# A nanobody against the tryptophan-bearing face of EutQ

A tryptophan on a strand of ethanolamine utilization protein EutQ offered a broad aromatic surface to a nanobody, with a proline on one side and a glutamine on the other. All structures and binding effects described here came from computational prediction, and none was measured in a laboratory.

Target sequence: MTGVTVTKPSYSAAEDRDFGPAKIEHRTAGTALSKLGTYFMVFQEDFYSDPWQLQYEESIFVIKGQLRIREGDKVTVGDPGDLVVLPKGVIVEYGGDIGTEVVLSITPVNWRDEI

Starting nanobody: EVQLVESGGGVVQPGGSLRLSCVASRIIYRILMMAWYRQTPGNQRDWLATITKEGEAVYADSVKGRFTVSRDNAKNTVYLQMNSLRPEDTALYYCRDLYYDYWGQGTLVTVSS

Modelled complex:
């Protein structure tokens, strides 16, 4: 439970779940982290997610492809190497080119327990 | 164990109005981020509207200006007011809690002359 650990990509259909157009994996599940949650997303379709209001703070690092975060009429674009920052309370839709990969972190990871 | 139950569907003429309700069955469960969808046979569910627990609403372009989502937290209920109904609004209507992915069973709306 304590100490430095490494987590490996699972990429299992049974363990990955959908979030709108993307598959998402909770890469820090079962680790000693209690506040920070880190997820990997791979966009598989070319539509935007339904609107989602964040109950947490989020940062998204773009590994490859192009991330698009839509907020009403405004679209914020993330290219590889960019960091996209989403404050608590924003209502956004998640999109991206098919094949786009990102890593995102949220805090608190247990946000469902606090709302 | 939580059940969302839609009601208020029925048959209405074009140009008419209906108000749908969606109530959660367990008193200890509070509705959170709620959304309405509709589905016609052979098609995927279409998102229509979302309402935050604070009451801020977002609408699909296809229903903006005609449909209004609202909530009554004391009654653990979300509503969809549908005005200026058209035959293409004929569908099975579902509510959903987005944060926990709970779905209702649906209520049928038929718009026909």
């Amino acid at each position: 439970m304590t100490g430095v650990t490494v987590t490996k990509p699972s990429y299992s259909a049974a363990e990955d779940r959908d979030f709108g157009p993307a598959k998402i994996e909770h890469r820090t599940a079962g680790t000693a982290l209690s506040k920070l949650g880190t997820y990997f997303m791979v966009f598989q379709e070319d539509f935007y997610s339904d609107p989602w209001q964040l109950q947490y703070e989020e940062s998204i690092f773009v590994i490859k492809g192009q991330l698009r975060i839509r907020e009403g009429d405004k679209v914020t674009v993330g290219d590889p190497g960019d960091l996209v920052v989403l404050p608590k309370g924003v209502i956004v839709e998640y999109g991206g080119d098919i094949g786009t990969e990102v890593v995102l972190s949220i805090t608190p990871v247990n946000w469902r327990d606090e709302i | 164990e939580v059940q969302l139950v839609e009601s208020g569907g029925g048959v209405v003429q074009p140009g008419g109005s209906l108000r749908l309700s969606c109530v959660a069955s367990r008193i200890i469960y509070r509705i959170l981020m709620m959304a309405w969808y509709r589905q016609t046979p052979g098609n995927q569910r279409d998102w229509l509207a979302t309402i935050t627990k604070e009451g801020e609403a977002v609408y699909a372009d296809s229903v903006k200006g005609r449909f209004t989502v609202s909530r009554d937290n004391a009654k653990n209920t979300v509503y969809l007011q549908m005005n200026s109904l058209r035959p293409e609004d004929t569908a099975l209507y579902y509510c959903r809690d987005l944060y926990y992915d709970y779905w209702g069973q649906g209520t049928l709306v038929t718009v026909s002359s």

Numbering ran sequentially along each chain, not by an antibody scheme. In the starting model, the binder's M33 in CDR1 and Y99 in CDR3 met that tryptophan, target W52. CDR2 lay against target P51, Q53 and I91, while CDR3 also reached the helical W111 and R112. The binder's framework contributed Y37, hydrogen-bonded to target D50, and W47, resting on D50 and P51. Each step was made on, and compared with, the best design so far, called the reference.

## The tryptophans and the helix

Step 1 combined M33N in CDR1 with Y100F in CDR3, and the modelled interface deteriorated sharply. M33 had covered target W52 and Q53, while Y100 had leaned on target R112 and hydrogen-bonded to its backbone. The variant had no reliable pose. Asparagine offers less nonpolar surface than methionine and phenylalanine lacks tyrosine's hydroxyl, so either change could have been responsible.

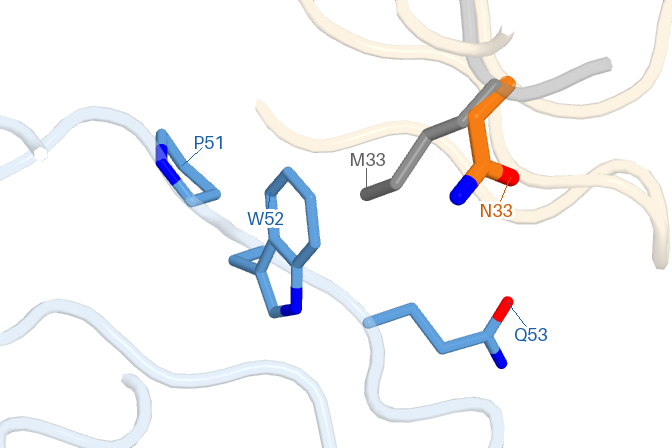
M33N near target P51, W52 and Q53, with the variant laid onto the earlier pose, the old side chain gray, the new one orange and target residues blue. These views use one predicted model apiece and draw its polar contacts as dashes; only those that persist from model to model count as bonds in the text.

In step 2, the CDR3 pair Y99W and Y100L was predicted to be severely damaging. Y99 had touched target W52, Q55, W111 and I115, with hydrogen bonds to Q55, the Q53 backbone and, through its own backbone, R112. No dependable arrangement replaced these contacts. Tryptophan may have been too bulky, or leucine a poor substitute beside target R112.

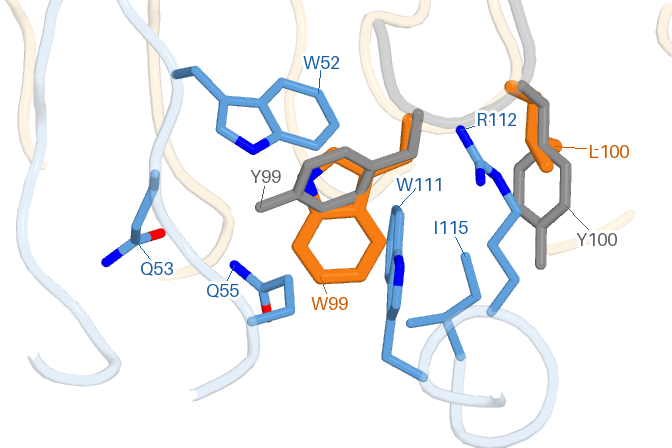
Y99W and Y100L among target W52, Q55, W111, R112 and I115.

Step 3 introduced A57T in CDR2 and Y99V in CDR3, giving a design that was predicted to bind better and became the reference. V99 kept the contacts with target W111 and I115 and the backbone hydrogen bond to R112, but gave up those with W52, Q53 and Q55. Binder Y100 also lost its hydrogen bond, and position 57 had no lasting contact before or after. These losses did not explain the gain, though they suggested that the tyrosine's polar network was dispensable.

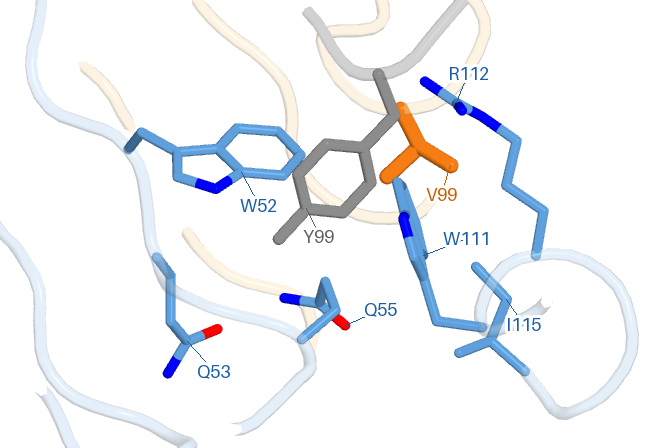
Y99V with target W52, Q53, Q55, W111, R112 and I115.

## The proline and the strand surface

Step 4 made a single CDR2 change, V58A, and the result was expected to be a much weaker binder. V58 had bridged target P51 and I91, whereas the alanine variant could not be placed with confidence. Removing two methyl groups probably left the side chain too short to cover this nonpolar patch.

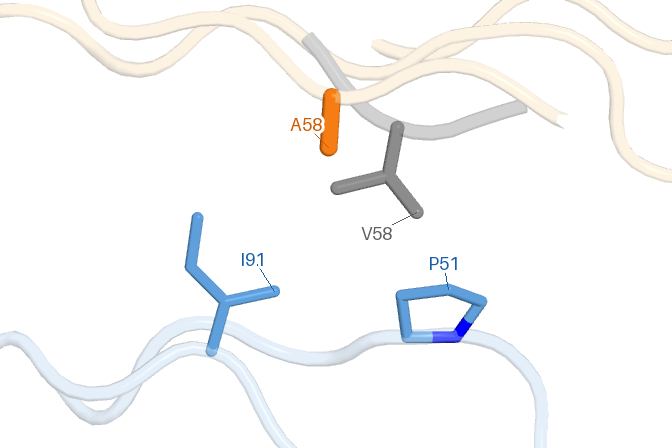
V58A beside target P51 and I91.

With T50S in CDR2 and L98F in CDR3, step 5 was predicted to bind far worse. T50 had only grazed target P51, while L98 had rested against target W52. The new binding geometry was uncertain. A rigid phenyl ring may have fitted poorly beside the tryptophan, although a cost from the serine could not be excluded.

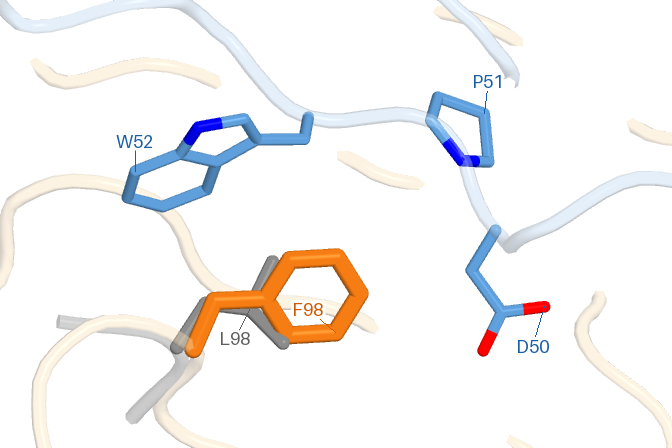
L98F near target D50, P51 and W52.

The modelled interface also deteriorated greatly in step 6, as described for its two changes below.Those changes were T52K in CDR2 and L98D in CDR3. Binder T52 had lain against target Q53, and L98 against target W52, but no convincing pose remained. Both changes put charges at previously uncharged contacts, where shedding water was likely to be costly.

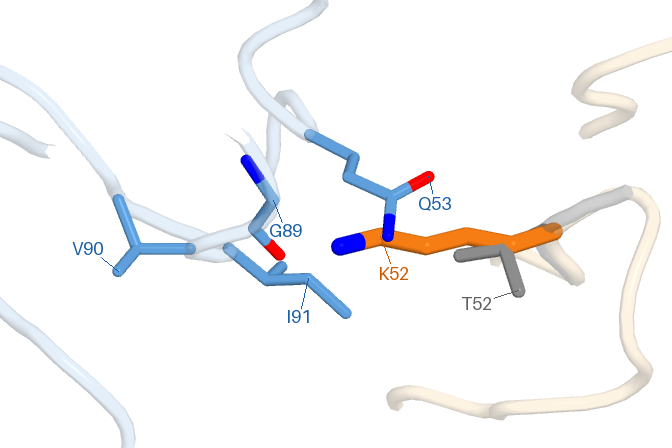
T52K laid onto the earlier pose, near target Q53, G89, V90 and I91.

Step 7 paired E54S with E56Y in CDR2, a combination predicted to be highly damaging. E54 had brushed target Q53, and E56 had lain on target I91. Tyrosine can suit a nonpolar partner, but its ring may have been too large here. Without a trustworthy pose, that possibility could not be separated from the loss of E54.

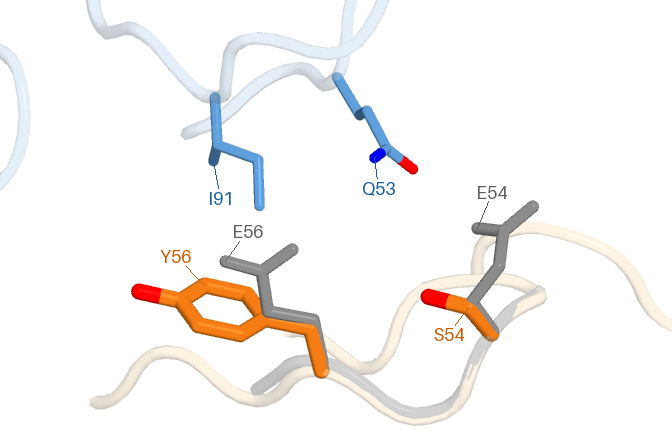
E56Y and E54S beside target Q53 and I91.

## Across the site, from the aspartate to the helix

Step 8 placed R96H and V99Q in CDR3, and predicted binding became far worse. R96 had made only glancing contact with target D50, while V99 had sat against target W111 and I115. The variant found no clear placement. Histidine may have weakened an attraction to the aspartate, and glutamine brought a polar amide to a nonpolar contact.

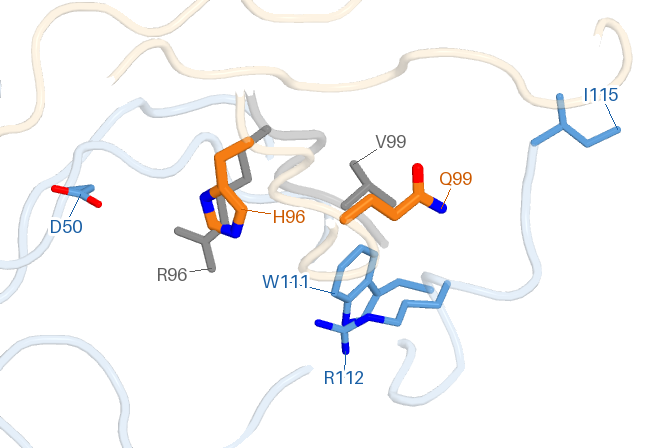
V99Q and R96H with target D50, W111, R112 and I115.

M33Y in CDR1 and T50R in CDR2, tried in step 9, were expected to make a much weaker binder. The original residues had lain near a short stretch of the target, M33 on W52 and Q53 and T50 just reaching P51. Both replacements were larger, so crowding was plausible, but the model gave no dependable pose to confirm it.

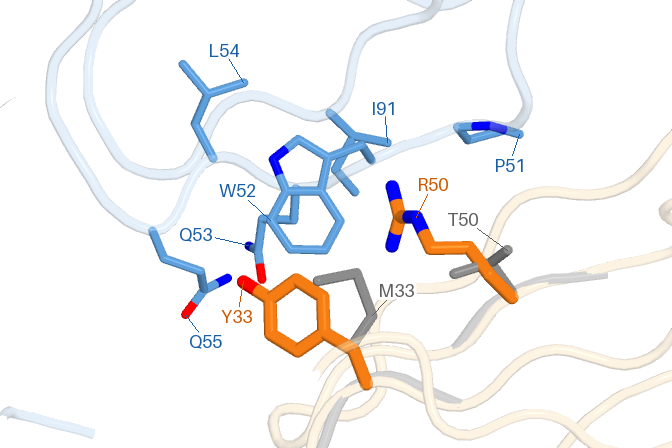
M33Y and T50R laid onto the earlier pose, near target P51, W52, Q53 and I91.

Step 10 changed CDR2 with T52I and E56D, and the modelled interface deteriorated, though less severely. Binder I52 kept the contact with target Q53 and added I91, and binder M33 gained target Q55. However, D56, one methylene shorter than glutamate, no longer held against target I91. Reach from position 56 may have mattered more than the added contacts.

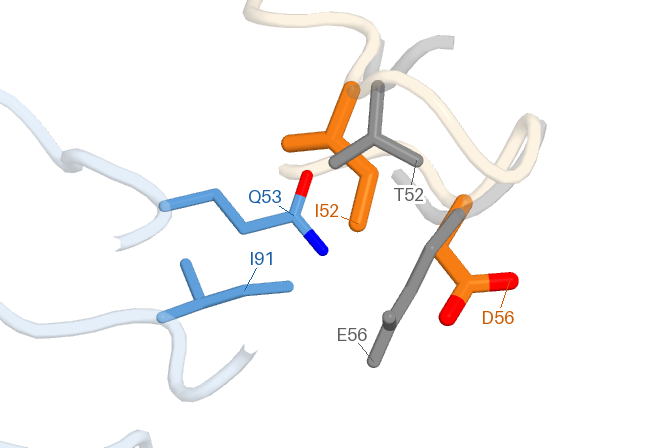
T52I and E56D beside target Q53 and I91.

In step 11, M33L in CDR1 together with V99W in CDR3 was predicted to be very damaging. The contacts of M33 with target W52 and Q53, and of V99 with target W111 and I115, gave way to an unresolved pose. Branched leucine may not have followed methionine's flexible path, and tryptophan may again have been too large.

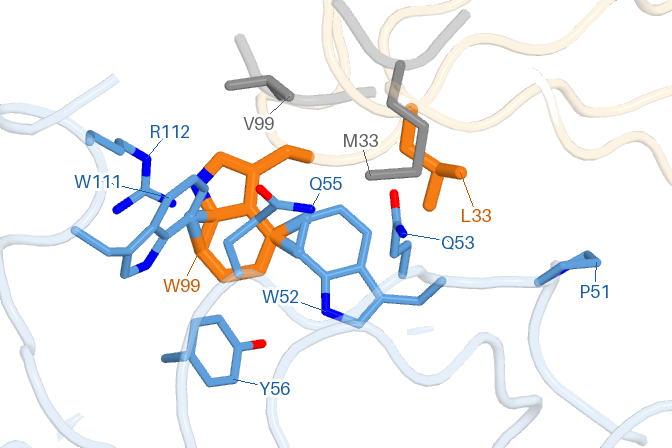
V99W and M33L among target W52, Q53, Q55, W111 and R112.

Step 12, carrying V58S in CDR2 and V99L in CDR3, was predicted to bind much worse. The valines had met separate nonpolar patches on the target, P51 with I91 and W111 with I115, and no reliable pose survived their replacement. Since shortening V58 had sufficed for a large predicted loss in step 4, leucine was not necessarily at fault.

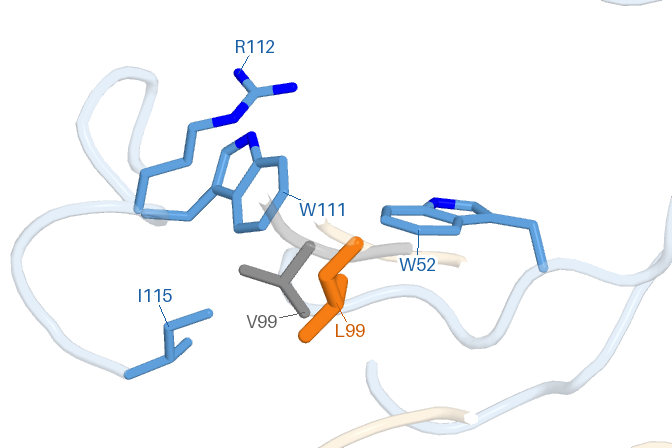
V99L near target W52, W111, R112 and I115.

## The strand contacts and their neighbouring loops

Step 13 brought E56I into CDR2 and L98P into CDR3, and the modelled interface improved, so both entered the reference. I56 still met target I91, and P98 still met target W52. Elsewhere, binder E54 gained a hydrogen bond to target Q53 and V99 reached target W52, while V58 lost target I91. Isoleucine plausibly matched its nonpolar partner better than glutamate, and proline may have stiffened CDR3, but neither change was tested alone.

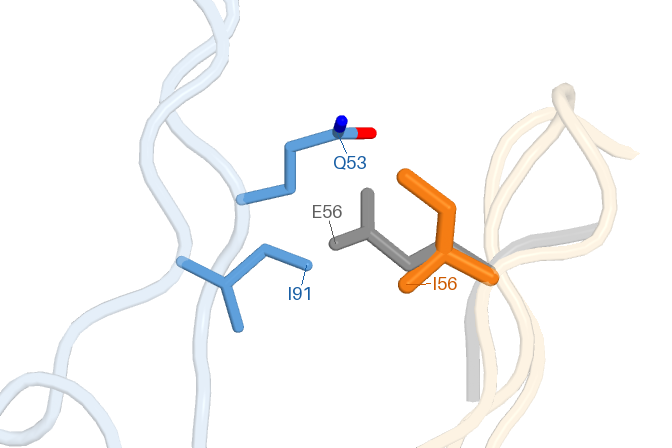
E56I beside target Q53 and I91.

For step 14, E54H in CDR2 and P98F in CDR3 were predicted to be strongly damaging. They replaced the glutamate bonded to target Q53 and the proline lying on target W52, leaving no credible pose. Phenylalanine at 98 had now appeared in two poor variants, which hinted at a bad fit, although each carried a second change.

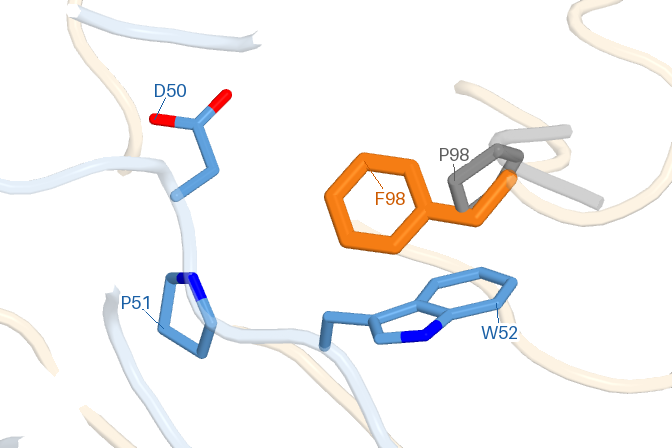
P98F near target D50, P51 and W52.

Step 15 tested L32N alone in CDR1; it was predicted to be advantageous and was carried forward. Leucine had pressed against target I115, whereas asparagine only skimmed target Q55 and I115. Closer packing therefore did not account for the gain. A small polar residue may simply have suited a partly exposed position.

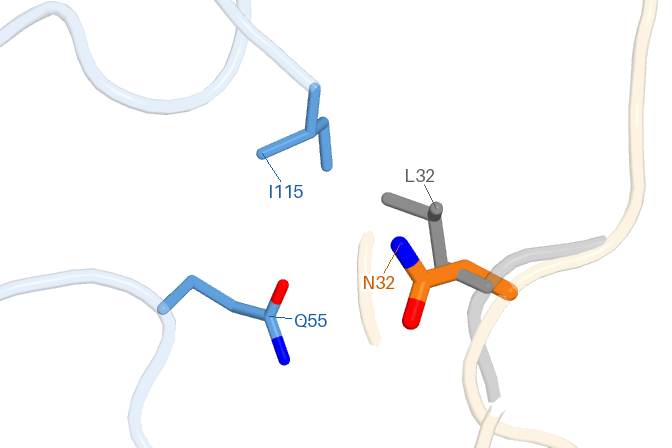
L32N beside target Q55 and I115.

P98G and Y100H in CDR3 made up step 16, which was expected to give a weaker binder. G98 scarcely reached target W52, and H100 lay on target I115 where tyrosine had met R112. Binder V99 gained target Q55 and I115 but lost W111. Glycine's flexibility and missing side chain, the smaller ring at 100, or both may have let the loop shift.

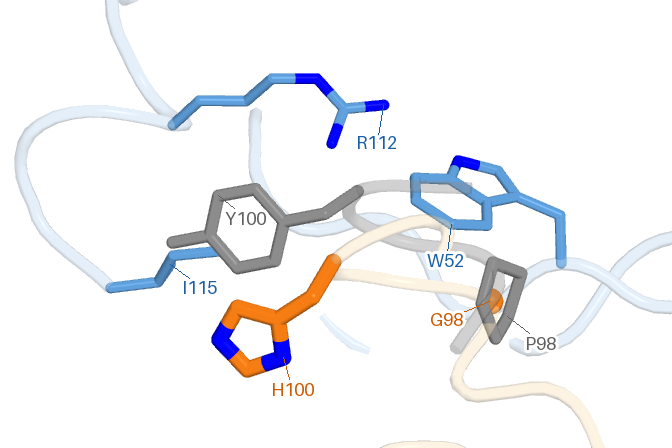
Y100H and P98G with target W52, R112 and I115.

Step 17 made the lone CDR2 change V58N, and the modelled interface deteriorated greatly. Valine had sat against target P51, while asparagine made only faint contact with P51 and I91. As with alanine and serine, the likely shortcoming was too little nonpolar surface against the proline ring.

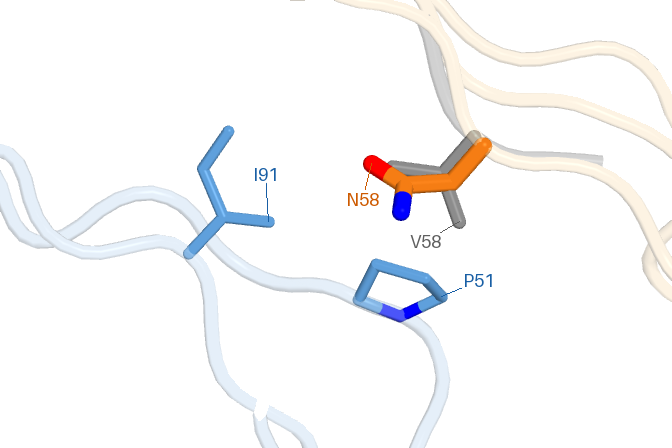
V58N beside target P51 and I91.

## The whole interface

The best design was the reference from step 15, carrying L32N, E56I, A57T, L98P and Y99V. It was predicted to bind far better than the starting nanobody, with moderate confidence in the modelled interface.

Final nanobody: EVQLVESGGGVVQPGGSLRLSCVASRIIYRINMMAWYRQTPGNQRDWLATITKEGITVYADSVKGRFTVSRDNAKNTVYLQMNSLRPEDTALYYCRDPVYDYWGQGTLVTVSS

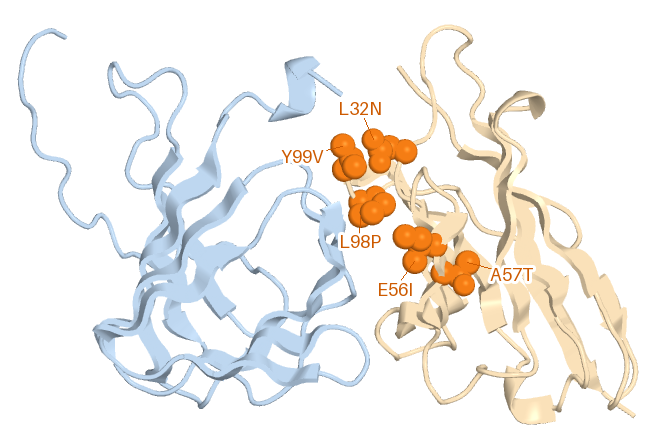
The final complex, with the target pale blue, the binder pale orange and the side chains that differ from the start as orange spheres.

The predictions favored compact nonpolar side chains against this target. The clearest case was binder V58 on target P51. Support for I56 on target I91, P98 on target W52, and V99 on target W52 and W111 came from paired changes and was less direct. At binder position 32, polar asparagine was preferred to leucine.

The favored design also kept flexible M33 over target W52 and Q53, small T52 against target Q53 and I91, E54 hydrogen-bonded to target Q53, and aromatic Y100 on target R112. Framework Y37 and W47 covered the target's D50 and P51 loop but were never varied.

The predictions argued most firmly against shrinking binder position 58 or making it polar. With the caution due to paired changes, they also disfavored replacing M33, putting phenylalanine, aspartate or glycine at 98, exchanging V99 for tryptophan or glutamine, and adding long charged side chains at binder positions 50 or 52.